# An antibody Fv against an ArsR-type helix-turn-helix protein

An arginine on one of the target's helices meets two antibody side chains at once, an aspartate that pairs with its charge and a phenylalanine that lies against it. The target is an HTH ArsR-type domain-containing protein from the Terrabacteria group, possibly a single domain of it. All structures and binding effects here are computed, and none is measured in a laboratory.

Target sequence: MSKVTSVEFAKALADETRQKIMQACCCRGRAVNELVEEMGVSQPTVSHHLAILKEAGLVDVRHEGKQTFYTLNQSRMVACCGQLMVTFAPQEKATAAVSKVVA

Starting Fv: VH: EVQLVQSGAEVKEPGSSVKVSCKASGGNFKLYSISWVRQAPGQGLEWMGVIFLLNGGANYAQKFQGRVTITADESTTTVYMELSSLRSDDTALYYCARKSLLAQVPELRPRVKYPWGQGTLVTVSS VL: AIRMTQSPSSLSASVGDRVTITCRASQSIYDDLNWYQQKPGKAPKVLIYGASNLQSGVPSRFSGSGSGTDFTLTISRLQPEDFATYYCQQTFSDFWSFGGGTKVEIK

Backbone model:
Amino acid sequence: MSKVTSVEFAKALADETRQKIMQACCCRGRAVNELVEEMGVSQPTVSHHLAILKEAGLVDVRHEGKQTFYTLNQSRMVACCGQLMVTFAPQEKATAAVSKVVA
Amino acid sequence: EVQLVQSGAEVKEPGSSVKVSCKASGGNFKLYSISWVRQAPGQGLEWMGVIFLLNGGANYAQKFQGRVTITADESTTTVYMELSSLRSDDTALYYCARKSLLAQVPELRPRVKYPWGQGTLVTVSS
Amino acid sequence: AIRMTQSPSSLSASVGDRVTITCRASQSIYDDLNWYQQKPGKAPKVLIYGASNLQSGVPSRFSGSGSGTDFTLTISRLQPEDFATYYCQQTFSDFWSFGGGTKVEIK
């Protein structure tokens, strides 16, 4: 299977609820019931969005007993954003700065 | 050149805590993650956790959840790993390892480096 | 967690031999796999990044291949300095995993 493309990444971002879930998963693992409570939507809706994020490689999934925890994959997020910058804004000072960081 | 320099060896009693430092030089401190990996005598590499320097978020391997804390001090470009409630089987070399958050951008991959610290031996007396 | 199964756990070889080490991931990790060499008392040193890319300063006798779940490290003509332990590592997840290691010993 090929890596997540810029198009797949853009599609994964293109939902307001899904972005809120991504923010909630930013800095620690979140259980599905926790996200349901916080988002105020149904569990099937949260699970649907998490499946999209998982398919895009944007969340790390961890199983603990009966619960599943989701954490935003920060490395993948930064790599996807950096790829967009390098591809579409190669002349910008910010893009040049990004290129220097990987060294 | 990028370098990770770790604090010196420690000898600890069971039940105590150890805090190992990892000073990172070179590059923009915030655009990296730092992982901690340990290696018991004669054993393989065991990942303990990671800190993302952009936002201070940390994630831990389940085995160490509740005993390990990874923190960073941007002003000194230093990352710390603290392991509490030490047991004799925590005797190991502890390494820090850095990853650029952009390491998987294909256009940037040829420039990427993967530095590791020199290791810190922590001995827990039996 | 993504499990990395590395084989063999050890092997004996002579200088000049072709050595092959394999690593299998429990799920697709695309090409997000590194190979490390570790000598006693030293930190691991990256040899191959992104499954097949040779790190700067690493001799060309080292090569990597594979994608998805199955990966191979090859040493085409083993040299005395290549006797060490080798590890694969997935970096697809921010929760890293390492293979169990392969100790390469002089026959």

That arginine is R76. Binder residues are labeled heavy or light and numbered sequentially along each chain; all others belong to the target. Each trial mutates the current lead, initially the starting Fv.

## The strand at D60 and the helix at Q74

Trial 1 changes G to M at heavy position 57 and D to F at light position 94, and is predicted to bind worse than the current lead. Heavy G57, in CDR-H2, only grazes C27. Light D94, in CDR-L3, hydrogen-bonds to S75 and the Q74 backbone, and through its own backbone to D60. Phenylalanine removes a like charge near D60 but offers no side-chain hydrogen bonds. The variant has no reliable pose, and either mutation could be responsible.

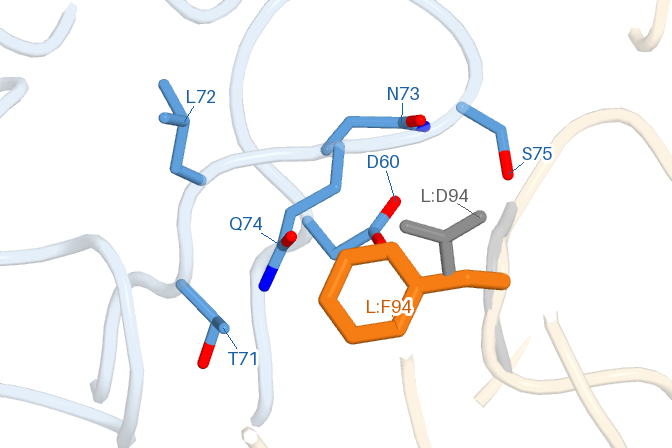
Light D94F, laid onto the earlier pose near D60, N73, Q74 and S75, with the old side chain gray, the new one orange and target residues blue. Each close-up shows one of several predicted models, with close polar atoms joined by dashes; only those that persist from model to model count as bonds in the text.

Trial 2 changes D to N at light position 32 and F to L at light position 92; if tested, it should come out behind the current lead. Light D32, in CDR-L1, forms salt bridges with K3 and R76, while light F92, in CDR-L3, rests against R76. Removing the charge and the ring together may leave that arginine poorly held, though the new pose is too uncertain to confirm it.

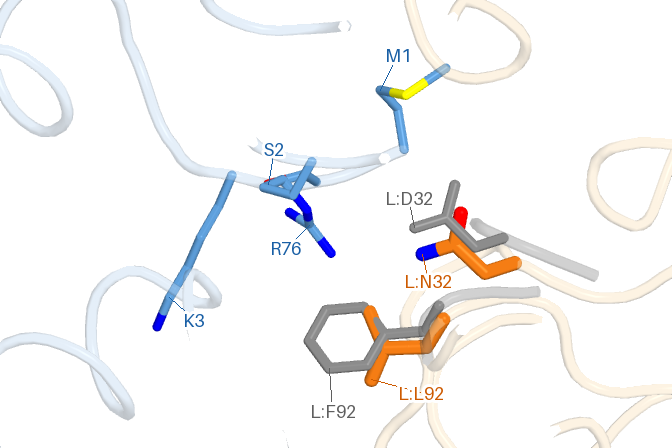
Light F92L and D32N, with target M1, S2, K3 and R76.

Trial 3 changes R to I at heavy position 98 and F to S at light position 95, which the model estimates diminishes binding. Heavy R98, at the base of CDR-H3, just brushes A103, whereas light F95 lies against D60. Serine gives up most of that covering surface, a plausible cost, but the mutations are not separated and no dependable pose emerges.

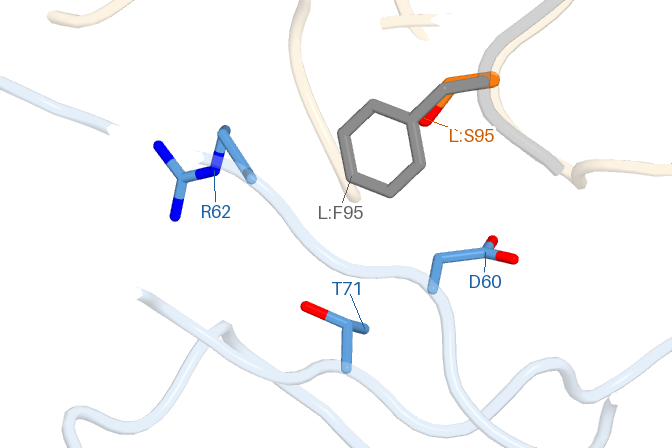
Light F95S, with target D60, R62 and T71.

Trial 4 changes G to S at heavy position 57, giving a far stronger predicted hit than the current lead. Where glycine hardly reaches C27, serine sits against it and hydrogen-bonds to Q74, already a partner of heavy N55. Light F92 also gains a backbone hydrogen bond to R76. A small hydroxyl seems well matched to this spot, supplying a bond that neither glycine nor the methionine of trial 1 can. This variant becomes the current lead.

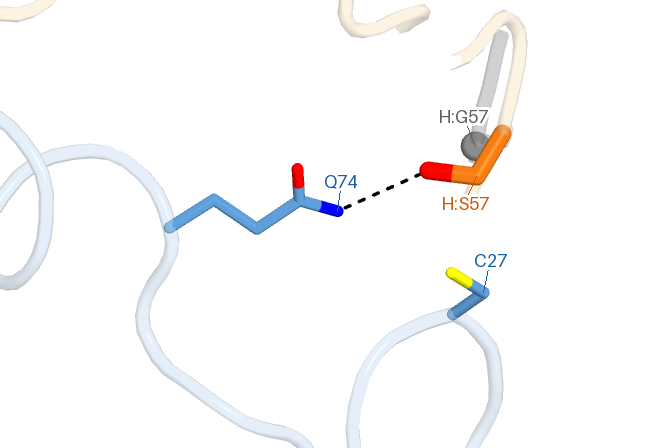
Heavy G57S, with target C27 and Q74.

## The valine patch and the N-terminus

Trial 5 changes L to D at heavy position 31 and E to S at heavy position 107, and is predicted to weaken binding greatly. Heavy L31, in CDR-H1, contacts V101, and heavy E107, in CDR-H3, leans on V86. Aspartate would put a charge by a nonpolar side chain, and serine has less reach than glutamate. Both explanations are inferences, since the model cannot place this variant with confidence.

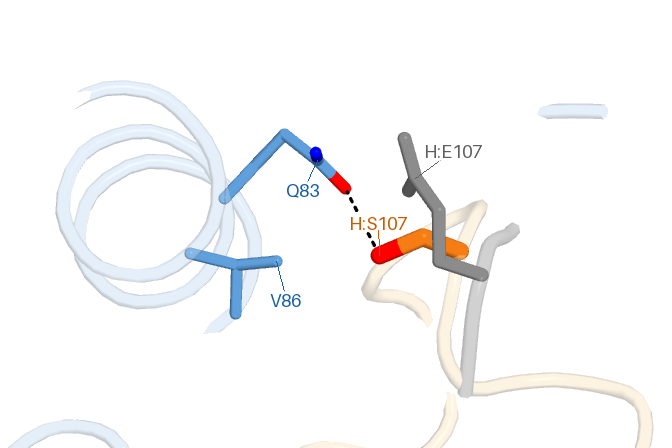
Heavy E107S, with target Q83 and V86.

Trial 6 changes F to A at heavy position 52 and L to D at heavy position 102, and its predicted binding is far worse than the current lead's. Heavy F52, in CDR-H2, covers Q74, and heavy L102, in CDR-H3, nestles among V78, V98, V101 and V102. No trustworthy pose remains. Burying a carboxylate among valines is probably costly, although the missing ring may matter too.

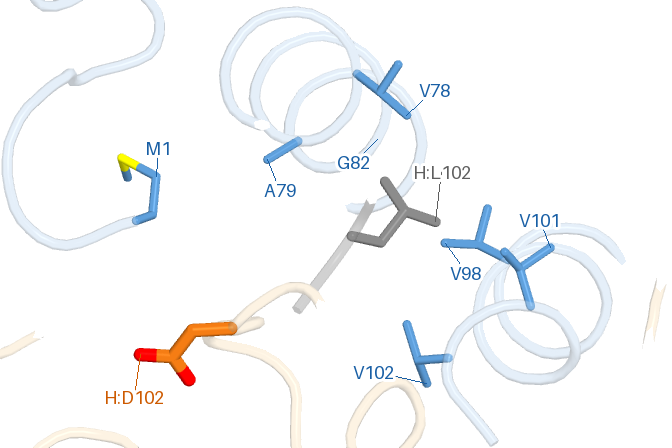
Heavy L102D, laid onto the earlier pose near V78, V98, V101 and V102.

Trial 7 changes R to P at heavy position 98 and Y to R at light position 30, and is expected to come out ahead of the current lead. Proline gives up the arginine's hydrogen bond to the A103 backbone and makes no lasting target contact. In CDR-L1, light R30 keeps the tyrosine's contact with S2 and adds a hydrogen bond to the E55 backbone, despite bringing a like charge near R76. Light D31 gains bonds to the M1 and S2 backbones, while heavy L108 trades S99 and V102 for V86. The new polar contacts may outweigh the losses, but proline could also help by shaping CDR-H3. Both mutations carry forward.

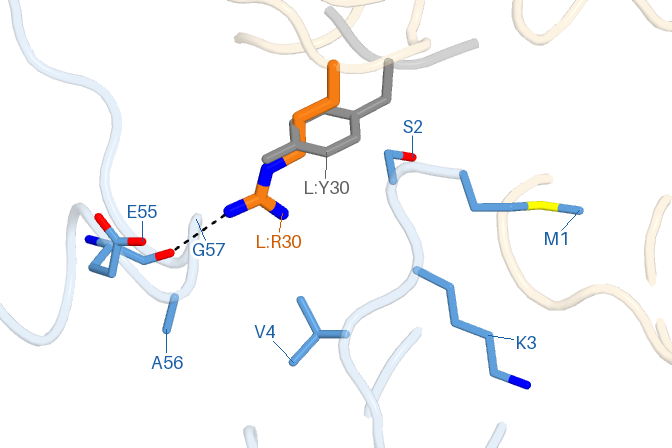
Light Y30R, with target residues including M1, S2, K3 and E55.

Trial 8 changes S to L at light position 93, and the model estimates sharply diminished binding. Light S93, in CDR-L3, hydrogen-bonds to D60. Leucine cannot make that bond and brings nonpolar bulk toward a carboxylate. The resulting pose is unreliable, but this lone mutation suggests that the position needs a small polar side chain.

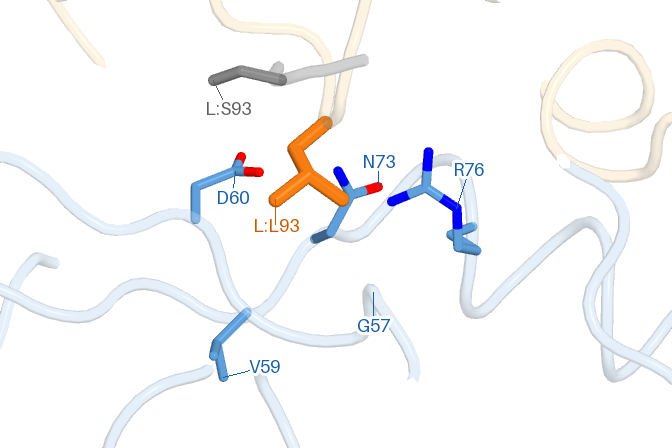
Light S93L, laid onto the earlier pose near D60, N73 and R76.

Trial 9 changes N to L at heavy position 55 and L to I at heavy position 102, making a weaker predicted hit than the current lead. Heavy L55 only skims C26 and Q74, losing the asparagine's hydrogen bond, and heavy S57 loses its bond to Q74 too. Heavy I102 barely reaches V78, which leucine contacts well. Lost polar pairing, isoleucine's earlier branching or both may explain the decline, which a new contact between heavy Q104 and M1 does not offset.

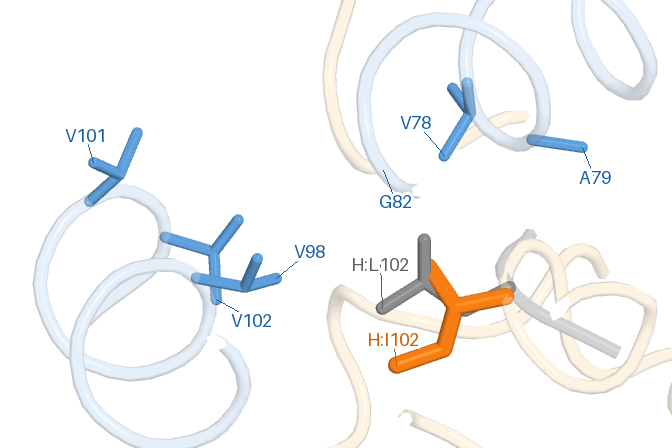
Heavy L102I, with target V78, V98, V101 and V102.

Trial 10 changes L to F at heavy position 31 and D to Y at light position 32, and is predicted to strengthen binding. Heavy L31 has no persistent contact in the current lead, but phenylalanine reaches V98 and V101. Light D32 gives up a hydrogen bond to S2 and its salt bridge with R76; tyrosine instead lies against K3 and R76 and hydrogen-bonds to R76 and the V4 backbone. Light R30 also gains V4 and no longer has R76's charge close by. A negative charge is thus dispensable at light position 32, and tyrosine may supply surface that the asparagine of trial 2 lacks. Neither mutation is isolated, and both join the current lead.

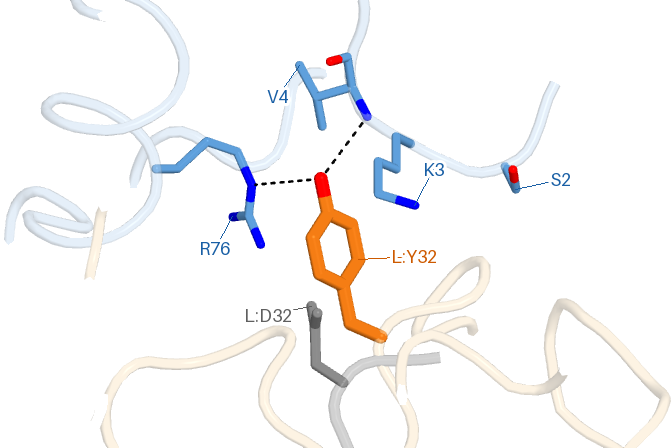
Light D32Y, with target S2, K3, V4 and R76.

## Around CDR-H3 and CDR-L3

Trial 11 changes R to L at heavy position 111 and N to R at light position 53, and is predicted to bind worse than the current lead. These positions, in CDR-H3 and CDR-L2, hold no steady target contact before or after, and light D31 even gains a contact with K3. The contacts do not explain this result.

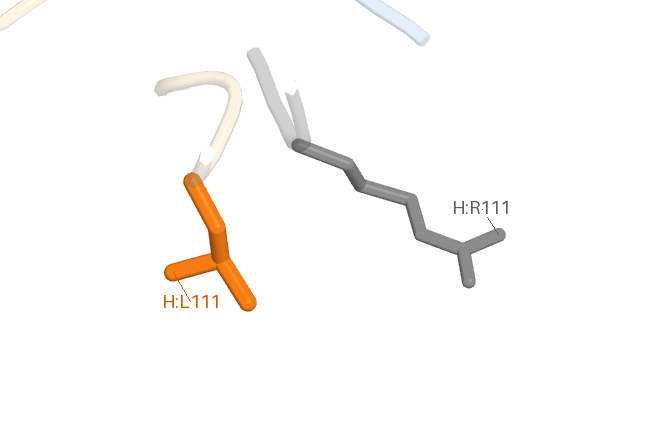
Heavy R111L, with the old binder laid onto the new pose and no target residue close enough to draw.

Trial 12 changes L to G at heavy position 102 and F to L at light position 92; it should fall far behind the current lead if tested. Heavy L102 touches V78 and V98, while light F92 rests on G57 and R76 and makes backbone hydrogen bonds to N73 and R76. Glycine removes the first side chain entirely, and leucine replaces the second's flat face. Either could account for the lack of a well-defined pose.

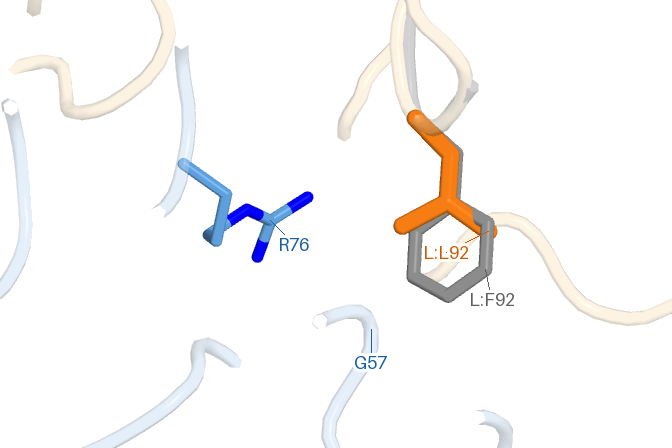
Light F92L, with target G57 and R76.

Trial 13 changes E to W at heavy position 107, and the model estimates much diminished binding. Tryptophan contacts V86 just as glutamate does, but its surroundings shift. Heavy V105 and L108 lose G82 and heavy F31 loses V98, while heavy L102 gains V101 and heavy L108 gains V102. The large ring may unseat CDR-H3 from the helix, so a nonpolar neighbor does not guarantee that added bulk helps.

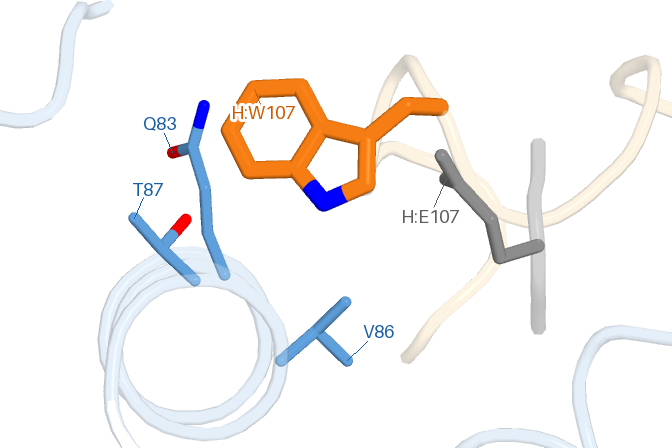
Heavy E107W, with the old binder laid onto the new pose near Q83, V86 and T87.

Trial 14 changes V to L at heavy position 105 and F to K at light position 95, yielding a far weaker predicted hit than the current lead. Heavy V105 fits against A79, G82 and Q83, where a longer side chain may crowd the helix. Light F95 spans D60 and R62; lysine could pair with the former but would repel the latter. With the pose uncertain, neither cause is established.

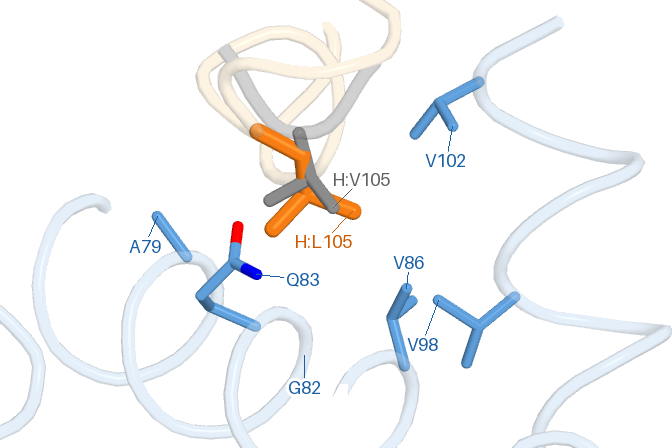
Heavy V105L, with target residues including A79, G82 and Q83.

Trial 15 changes Y to H at heavy position 32 and F to S at light position 95, and is predicted to weaken binding greatly. The CDR-H1 position has no stable target contact with either residue. Light S95 loses R62 and scarcely meets D60, and neighboring light D94 loses its bond to the S75 backbone. Heavy F31 also loses V98, and heavy Q104 loses K3. Together with trials 3 and 14, this points toward the light F95 ring, though it is never mutated alone.

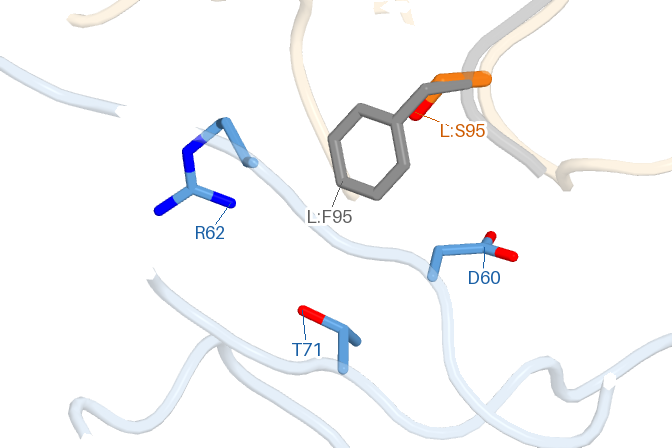
Light F95S, with target D60, R62 and T71.

## The whole interface

The best design is the lead from trial 10, carrying heavy L31F, G57S and R98P with light Y30R and D32Y. It is predicted to bind far better than the starting Fv, and its modeled interface is confident.

Final Fv: VH: EVQLVQSGAEVKEPGSSVKVSCKASGGNFKFYSISWVRQAPGQGLEWMGVIFLLNGSANYAQKFQGRVTITADESTTTVYMELSSLRSDDTALYYCAPKSLLAQVPELRPRVKYPWGQGTLVTVSS VL: AIRMTQSPSSLSASVGDRVTITCRASQSIRDYLNWYQQKPGKAPKVLIYGASNLQSGVPSRFSGSGSGTDFTLTISRLQPEDFATYYCQQTFSDFWSFGGGTKVEIK

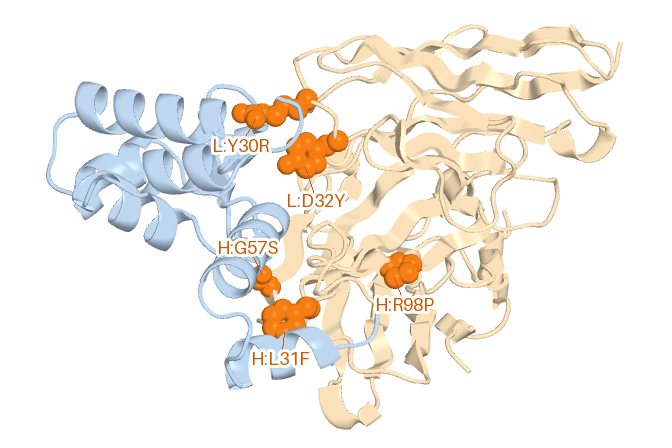
The final complex, with the target pale blue, the binder pale orange and side chains that differ from the start shown as orange spheres.

The predictions favor polar partners for Q74 and D60: heavy N55 and S57 for the first, and light S93 for the second, with light D94 bonding to nearby S75. The single mutations give the clearest evidence, supporting serine at heavy 57 and light 93. They also argue against tryptophan at heavy 107.

The remaining preferences rest on paired mutations. Aromatic rings are favored around the basic side chains, with light Y32 and F92 at R76 and light F95 across D60 and R62. Light R30 offers long polar reach, meeting the E55 backbone and, in the final model, forming a salt bridge with E8. The surface formed by V78, G82, V86, V98 and V101 suits closely fitted nonpolar residues, namely heavy F31, L102, V105 and L108. The predictions discourage placing aspartate against those valines, trimming the aromatic rings, or exchanging the hydrogen-bonding side chains at Q74 and D60 for hydrophobic ones.